The target is a dynein light chain from Paragonimus, or possibly one domain of it. The site is a mostly helical surface where aromatic and aliphatic side chains lie among charged ones, and the binder is a 120-residue nanobody, numbered sequentially along its chain. Nothing here was measured: every structure and every effect on binding is a model's prediction.

Target sequence: MQDNSSHELNSETAFIELNEMPVGMQADAVRFTVDAMNKNHDEGIVAAYVKRVFDRTYEPSWHCVVGRNFGSCVGHEGRSFTYFYLRENAVLLFKCG

Starting nanobody: DVQLVESGGGLVQPGGSLRLSCAASGDSFSPIKMGWYRQAPGKQRELVATIKSYENTNYADSVKGRFTISRDNAKNTVYLQMNSLRPEDTAVYYCNADQITIDGKEIDYWGQGTLVTVSS

Structure prediction before any mutation:
């Protein structure tokens, strides 16, 4: 059953494709991503920012991919993975290491 | 262009309660940490409470069990519920927020302060 992550986010709606994070952590992922996208359209800069703030908020080591069209397969720690769409991009965020 | 505005200060009797609020304004502001500090006359500013996430809070020993910090990220607002107030809690209370900028720098923001007076 859905955990309300997509409904409790900021005024801009993220479309959650797969989430294995606590609801508050997932909300932070969207909040930080929206903040970055409002300031810069470069996917690499957005990904770096989100990874950086997650390392500071939730301890390293986080990894983030932002892009329009990519395949992925990753290993990750428990309860530390989210994959969502926001605006024109897919966002992959997970902890490993 | 980020501004922090405190409210909720005032005069209260010992044993009473107050709730402080601090609203942050500014486009695309998502701080990693918010908190409250206080400064009594003749003393250095000291930490009261901070919050990074709903479950990642920190309190000064002098306020543990009496004060509760909470955060509403949708409103960019942090709260301090102060119960069982004592004369020693009299101080100007300042809101603080830490942000990491898009280029990776850390910036601290401070409010103007709100006065809390605990007096019989």

Each mutant is built on the best design so far, the incumbent, and compared with it. Substitutions are always in the binder.

The first mutant changes glycine 104 to tryptophan in CDR3, where the glycine only grazes the target's Arg52. Binding is expected to decrease. The indole lies against the target's Ala48, Tyr49 and Arg52, so contacts alone do not explain the loss; the loop may accommodate so large a ring poorly.

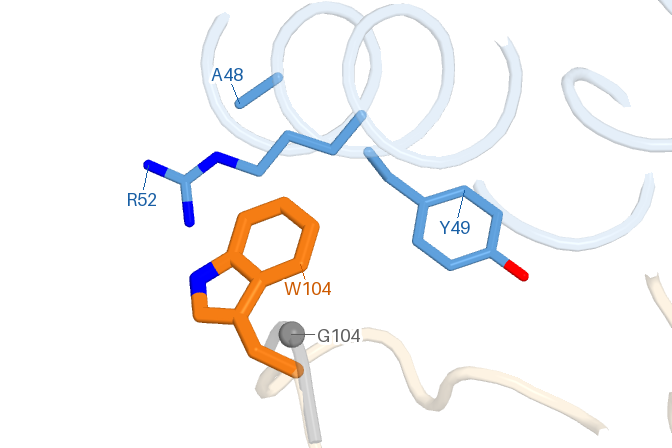
Glycine 104 to tryptophan beside target Ala48, Tyr49 and Arg52, with the old side chain gray, the new one orange and target residues blue. In every panel, a dashed line is a polar contact in that particular model; a bond that most other predictions lack is treated as absent in the text.

Next come isoleucine 32 to glutamine in CDR1 and lysine 52 to asparagine in CDR2. The isoleucine packs against the target's Phe32, Val53 and Arg56, and the lysine hydrogen-bonds to that arginine's backbone. Together they sharply reduce predicted binding, leaving no reliable pose. A polar amide probably suits the greasy patch badly, although either substitution could be responsible.

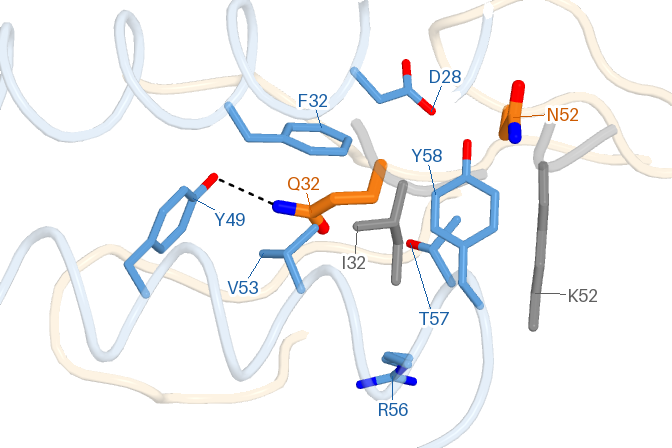
Isoleucine 32 to glutamine and lysine 52 to asparagine, with target Phe32, Val53, Arg56 and neighbors.

Serine 53 to histidine is paired with glutamate 106 to tyrosine. The CDR2 serine rests on the target's Tyr58, and the CDR3 glutamate forms a salt bridge with its Arg56. Modelled binding is about the same. The histidine touches the target's Thr57 and Tyr58 while the tyrosine lies on Arg56, so extra packing may offset the lost charge pair.

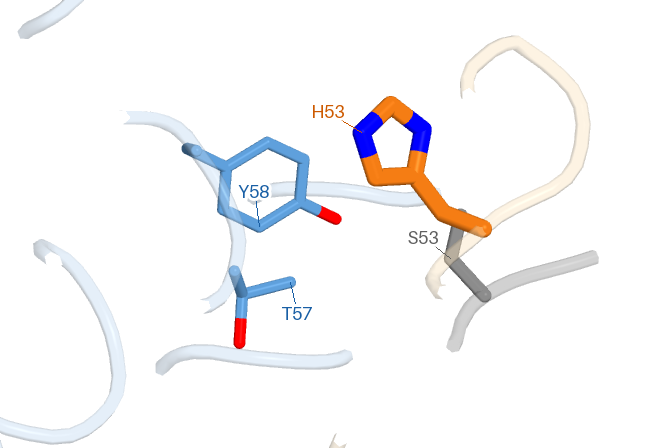
Serine 53 to histidine, with target Thr57 and Tyr58.

Another mutant combines glycine 104 to glutamine with glutamate 106 to aspartate, at the positions facing the target's Arg52 and Arg56. Binding is expected to stay level. The glutamine hydrogen-bonds to the backbone of target Ala48 and the aspartate pairs with both arginines, but binder Ser28 loses its backbone hydrogen bond to target Lys39. Gains and losses may cancel.

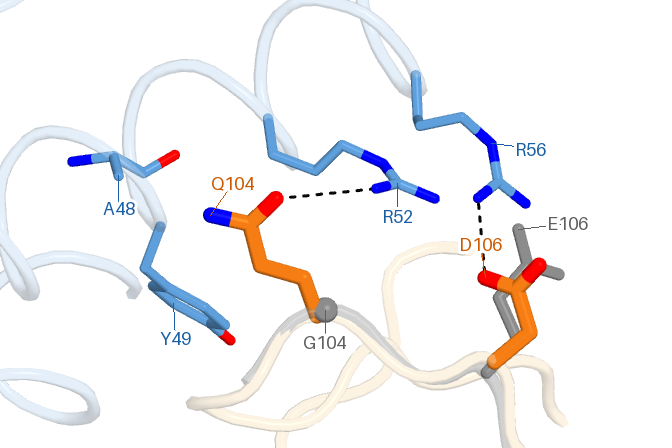
Glycine 104 to glutamine and glutamate 106 to aspartate, with target Ala48, Tyr49, Arg52 and Arg56.

Serine 53 to lysine replaces the small residue on the target's Tyr58. This greatly reduces computed binding, and the model cannot place the nanobody with confidence. Since histidine was tolerated in a double mutant, the trouble may be lysine's reach and positive charge near the target's Arg31.

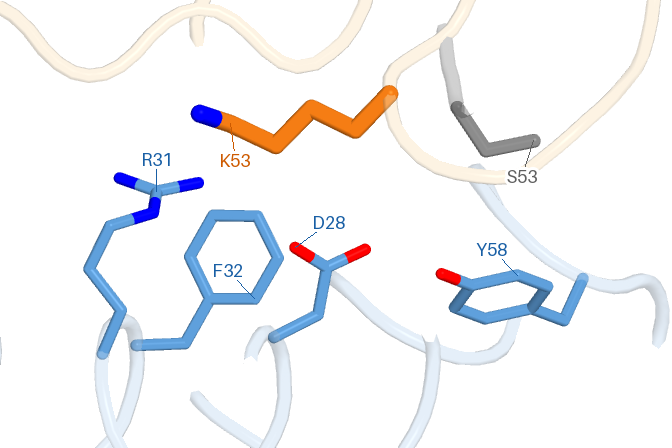
Serine 53 to lysine, with target Asp28, Arg31, Phe32 and Tyr58.

In CDR3, isoleucine 100 to tyrosine comes with threonine 101 to serine. The isoleucine packs on the target's Tyr49, Val53 and Arg56, while the threonine just brushes Tyr49. Predicted binding is weaker. The new tyrosine reaches target Arg52 and hydrogen-bonds to Arg56 but leaves Tyr49. A branched aliphatic group may fit better here, though the serine could also contribute.

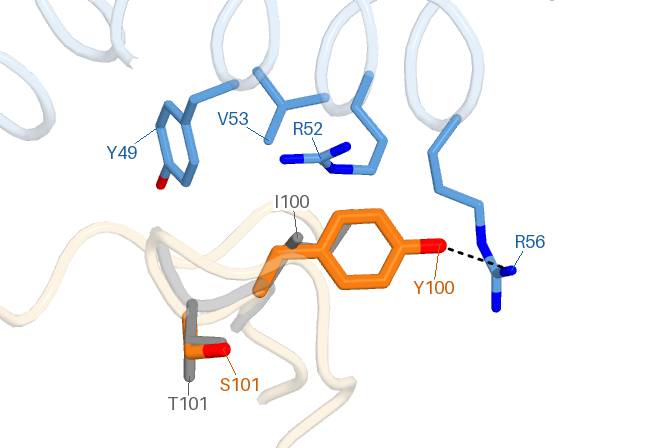
Isoleucine 100 to tyrosine and threonine 101 to serine, with target Tyr49, Arg52, Val53 and Arg56.

Proline 31 to valine alters a CDR1 residue in faint contact with the target's Arg31 and Phe32. Binding is expected to hold steady. The valine still skims Phe32, and binder Ser28, Ser30 and Asn73 each lose a contact, suggesting that those contacts count for little.

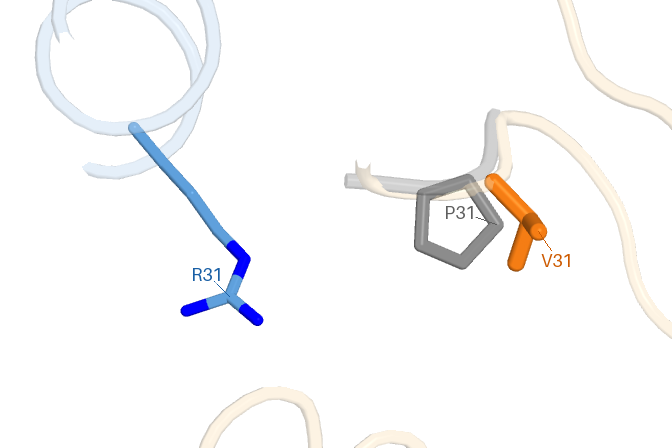
Proline 31 to valine, with target Arg31.

Proline 31 to arginine and glycine 104 to leucine then change two residues that hardly touch the target. The pair does not appreciably alter modelled binding. The arginine finds no lasting partner, and the leucine packs on target Ala48, Tyr49 and Arg52. CDR1 trades contacts, perhaps evenly: Asp27 and Phe29 engage the target's Lys39, while Ser28, Ser30 and Ile32 each give one up.

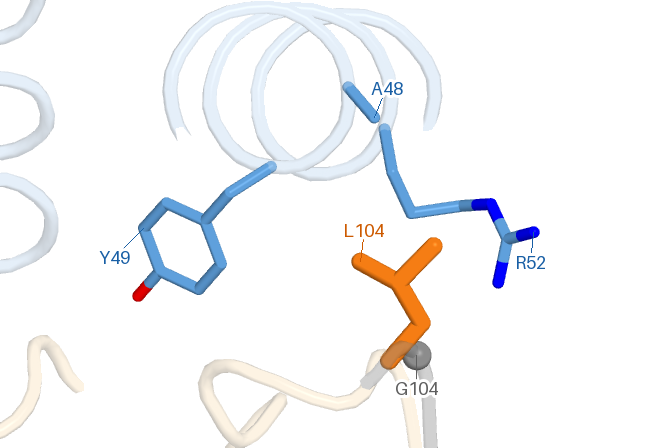
Glycine 104 to leucine, with target Ala48, Tyr49 and Arg52.

Serine 30 to tyrosine is tried with isoleucine 102 to alanine. The CDR1 serine lies against the target's Phe32 and Asp35, and the CDR3 isoleucine sits among its Ala36, Lys39, Ile45 and Tyr49. Predicted binding is far weaker, with no dependable pose. Alanine probably leaves a hydrophobic hollow unfilled and tyrosine may crowd the helix, but the effects cannot be separated.

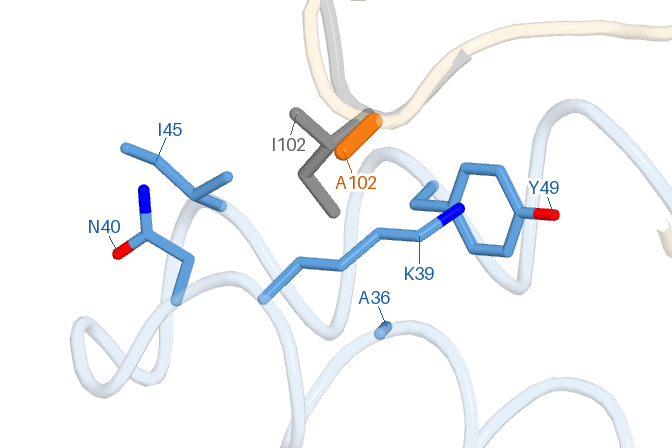
Isoleucine 102 to alanine, with target Ala36, Lys39, Asn40, Ile45 and Tyr49.

Phenylalanine 29 to tyrosine adds a hydroxyl to a CDR1 ring that only grazes the target's Asp35. Binding is expected to increase, and this mutant becomes the incumbent. Tyr29 packs on target Lys39 and Tyr49, and binder Ser30 now hydrogen-bonds to target Arg31 and Asp35, although Ser28 loses its bond to Lys39. The more polar ring may suit this partly exposed surface and help seat the loop.

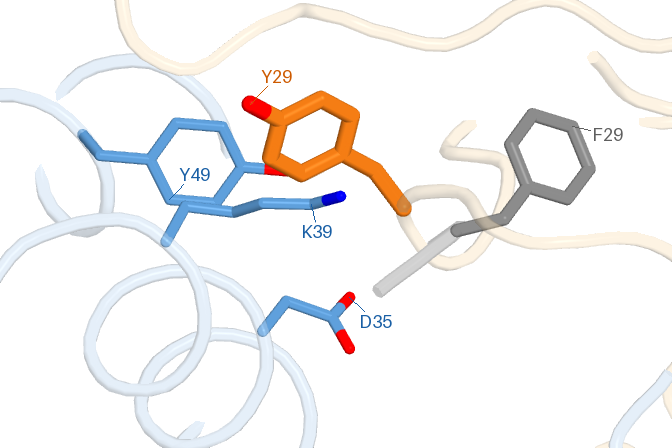
Phenylalanine 29 to tyrosine, with target Asp35, Lys39 and Tyr49.

With Tyr29 in place, serine 53 to glycine removes the side chain resting on the target's Tyr58. This boosts predicted binding and is carried forward. The glycine itself makes little contact, but binder Tyr54 and Asn73 gain backbone hydrogen bonds to target Tyr58 and Arg31, while Ser30, Ile32 and Lys52 each lose an interaction. Glycine's backbone freedom probably lets CDR2 settle differently.

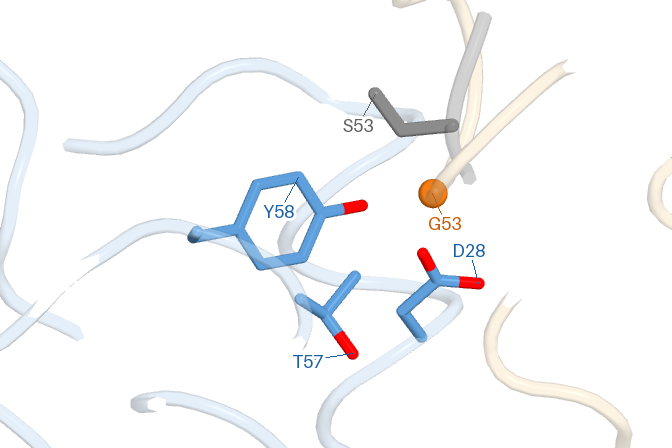
Serine 53 to glycine, with target Asp28, Thr57 and Tyr58.

Tyrosine 54 to phenylalanine takes the hydroxyl off a CDR2 ring that packs on the target's Pro22, Gly24, Met25 and Tyr58. Computed binding is essentially unchanged, and the tyrosine stays. Phenylalanine keeps only the Gly24 packing and the backbone bond to Tyr58, which suggests that the hydroxyl and the wider packing add little.

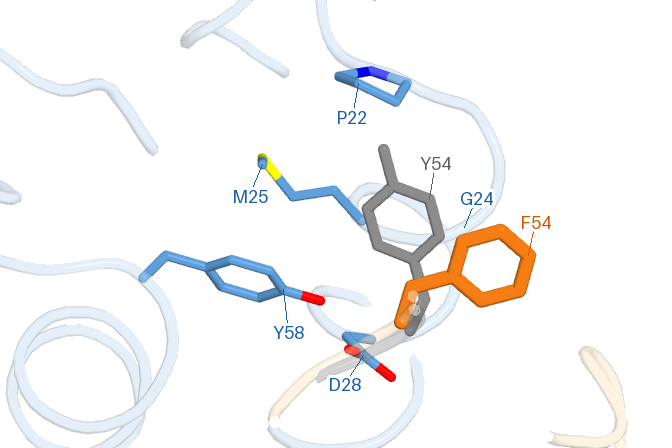
Tyrosine 54 to phenylalanine, with target Pro22, Gly24, Met25, Asp28 and Tyr58.

Serine 30 to asparagine accompanies isoleucine 102 to phenylalanine. The serine now hydrogen-bonds to the target's Asp35, and the isoleucine still sits between its Ala36 and Tyr49. Binding is expected to fall. The phenylalanine keeps the old partners and adds target Asn40, but the asparagine bonds to Arg31 instead of Asp35, and binder Tyr29 comes away from Lys39 and Tyr49. Either larger residue might be displacing CDR1.

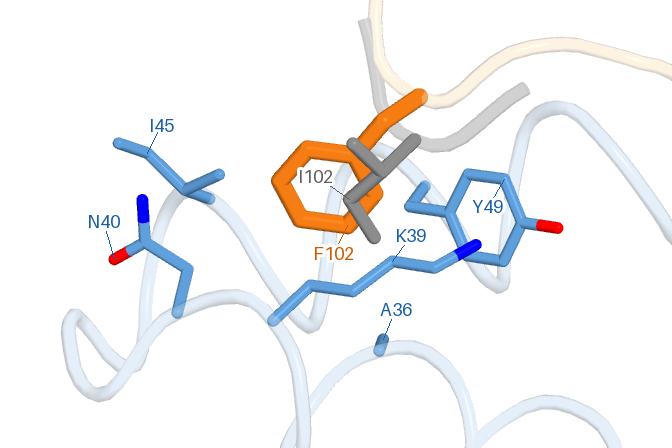
Isoleucine 102 to phenylalanine, with target Ala36, Lys39, Asn40, Ile45 and Tyr49.

Glutamate 106 to tryptophan replaces the salt-bridge partner of the target's Arg56. This reduces modelled binding. The indole packs on the arginine and a few contacts appear elsewhere, apparently too little to repay the lost charge pair. Tyrosine was tolerated here, but alongside another substitution and in an earlier incumbent.

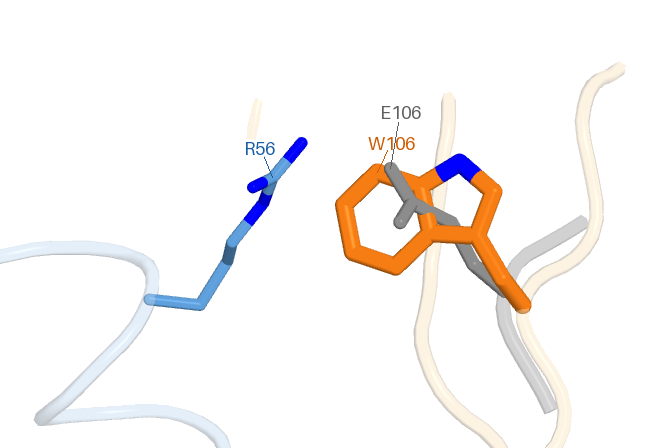
Glutamate 106 to tryptophan, with target Arg56.

Glycine 104 to glutamate puts an acid where the binder only brushes the target's Arg52. Predicted binding is about the same, so the glycine remains. A salt bridge to Arg52 does form, but at an exposed edge it may earn no more than it costs to shed water and restrain the side chains.

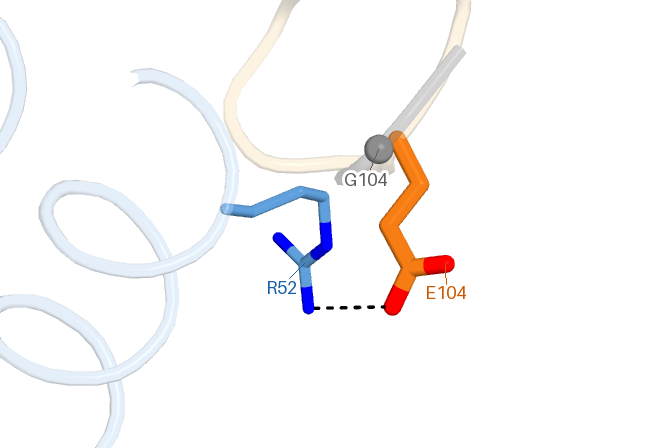
Glycine 104 to glutamate, with target Arg52.

Serine 28 to glycine in CDR1 is combined with glutamine 99 to isoleucine in CDR3. The serine lightly touches the target's Asp35, and the glutamine has no steady partner on the target. Binding is expected to rise, and both substitutions are kept. Neither new residue makes much contact, yet binder Asp27 gains a backbone hydrogen bond to target Lys39, and Ile100 reaches Arg52. The benefit probably comes through loop shape and cannot be assigned to either substitution alone.

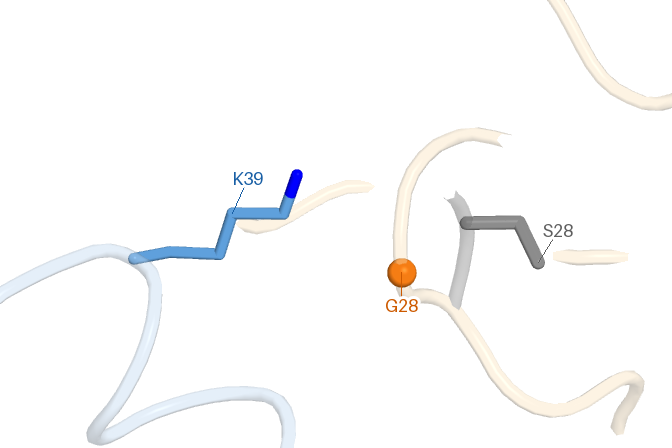
Serine 28 to glycine, with target Lys39.

This mutant is the best design overall. It carries Gly28, Tyr29, Gly53 and Ile99, has a confidently modelled interface, and is predicted to bind far better than the starting nanobody.

Final nanobody: DVQLVESGGGLVQPGGSLRLSCAASGDGYSPIKMGWYRQAPGKQRELVATIKGYENTNYADSVKGRFTISRDNAKNTVYLQMNSLRPEDTAVYYCNADIITIDGKEIDYWGQGTLVTVSS

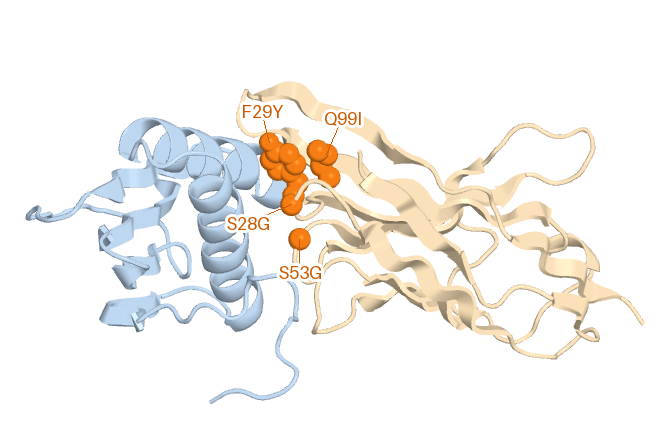
The whole final complex, with the target pale blue, the binder pale orange and the side chains that differ from the start as orange spheres.

For this target, the predictions favor branched hydrophobic side chains at the center: binder Ile32 on target Phe32 and Val53, Ile100 across Tyr49, Arg52, Val53 and Arg56, and Ile102 among Ala36, Lys39, Ile45 and Tyr49. Every mutant that replaced one fared worse, though each carried a second substitution. Around this core, they favor binder Tyr29 against target Lys39 and Tyr49, a small hydrogen-bonding residue at 30 for target Asp35, an aromatic ring at 54 near target Gly24, and an acid at 106 for target Arg56.

The predictions also favor glycine at binder position 53, and glycine at 28 together with isoleucine at 99, probably because they help neighboring residues meet the target. Positions 31 and 104 accept several side chains without predicted gain. The substitutions to avoid are lysine at 53 and tryptophan at 104 or 106, and an added contact is not in itself a reason to expect tighter binding.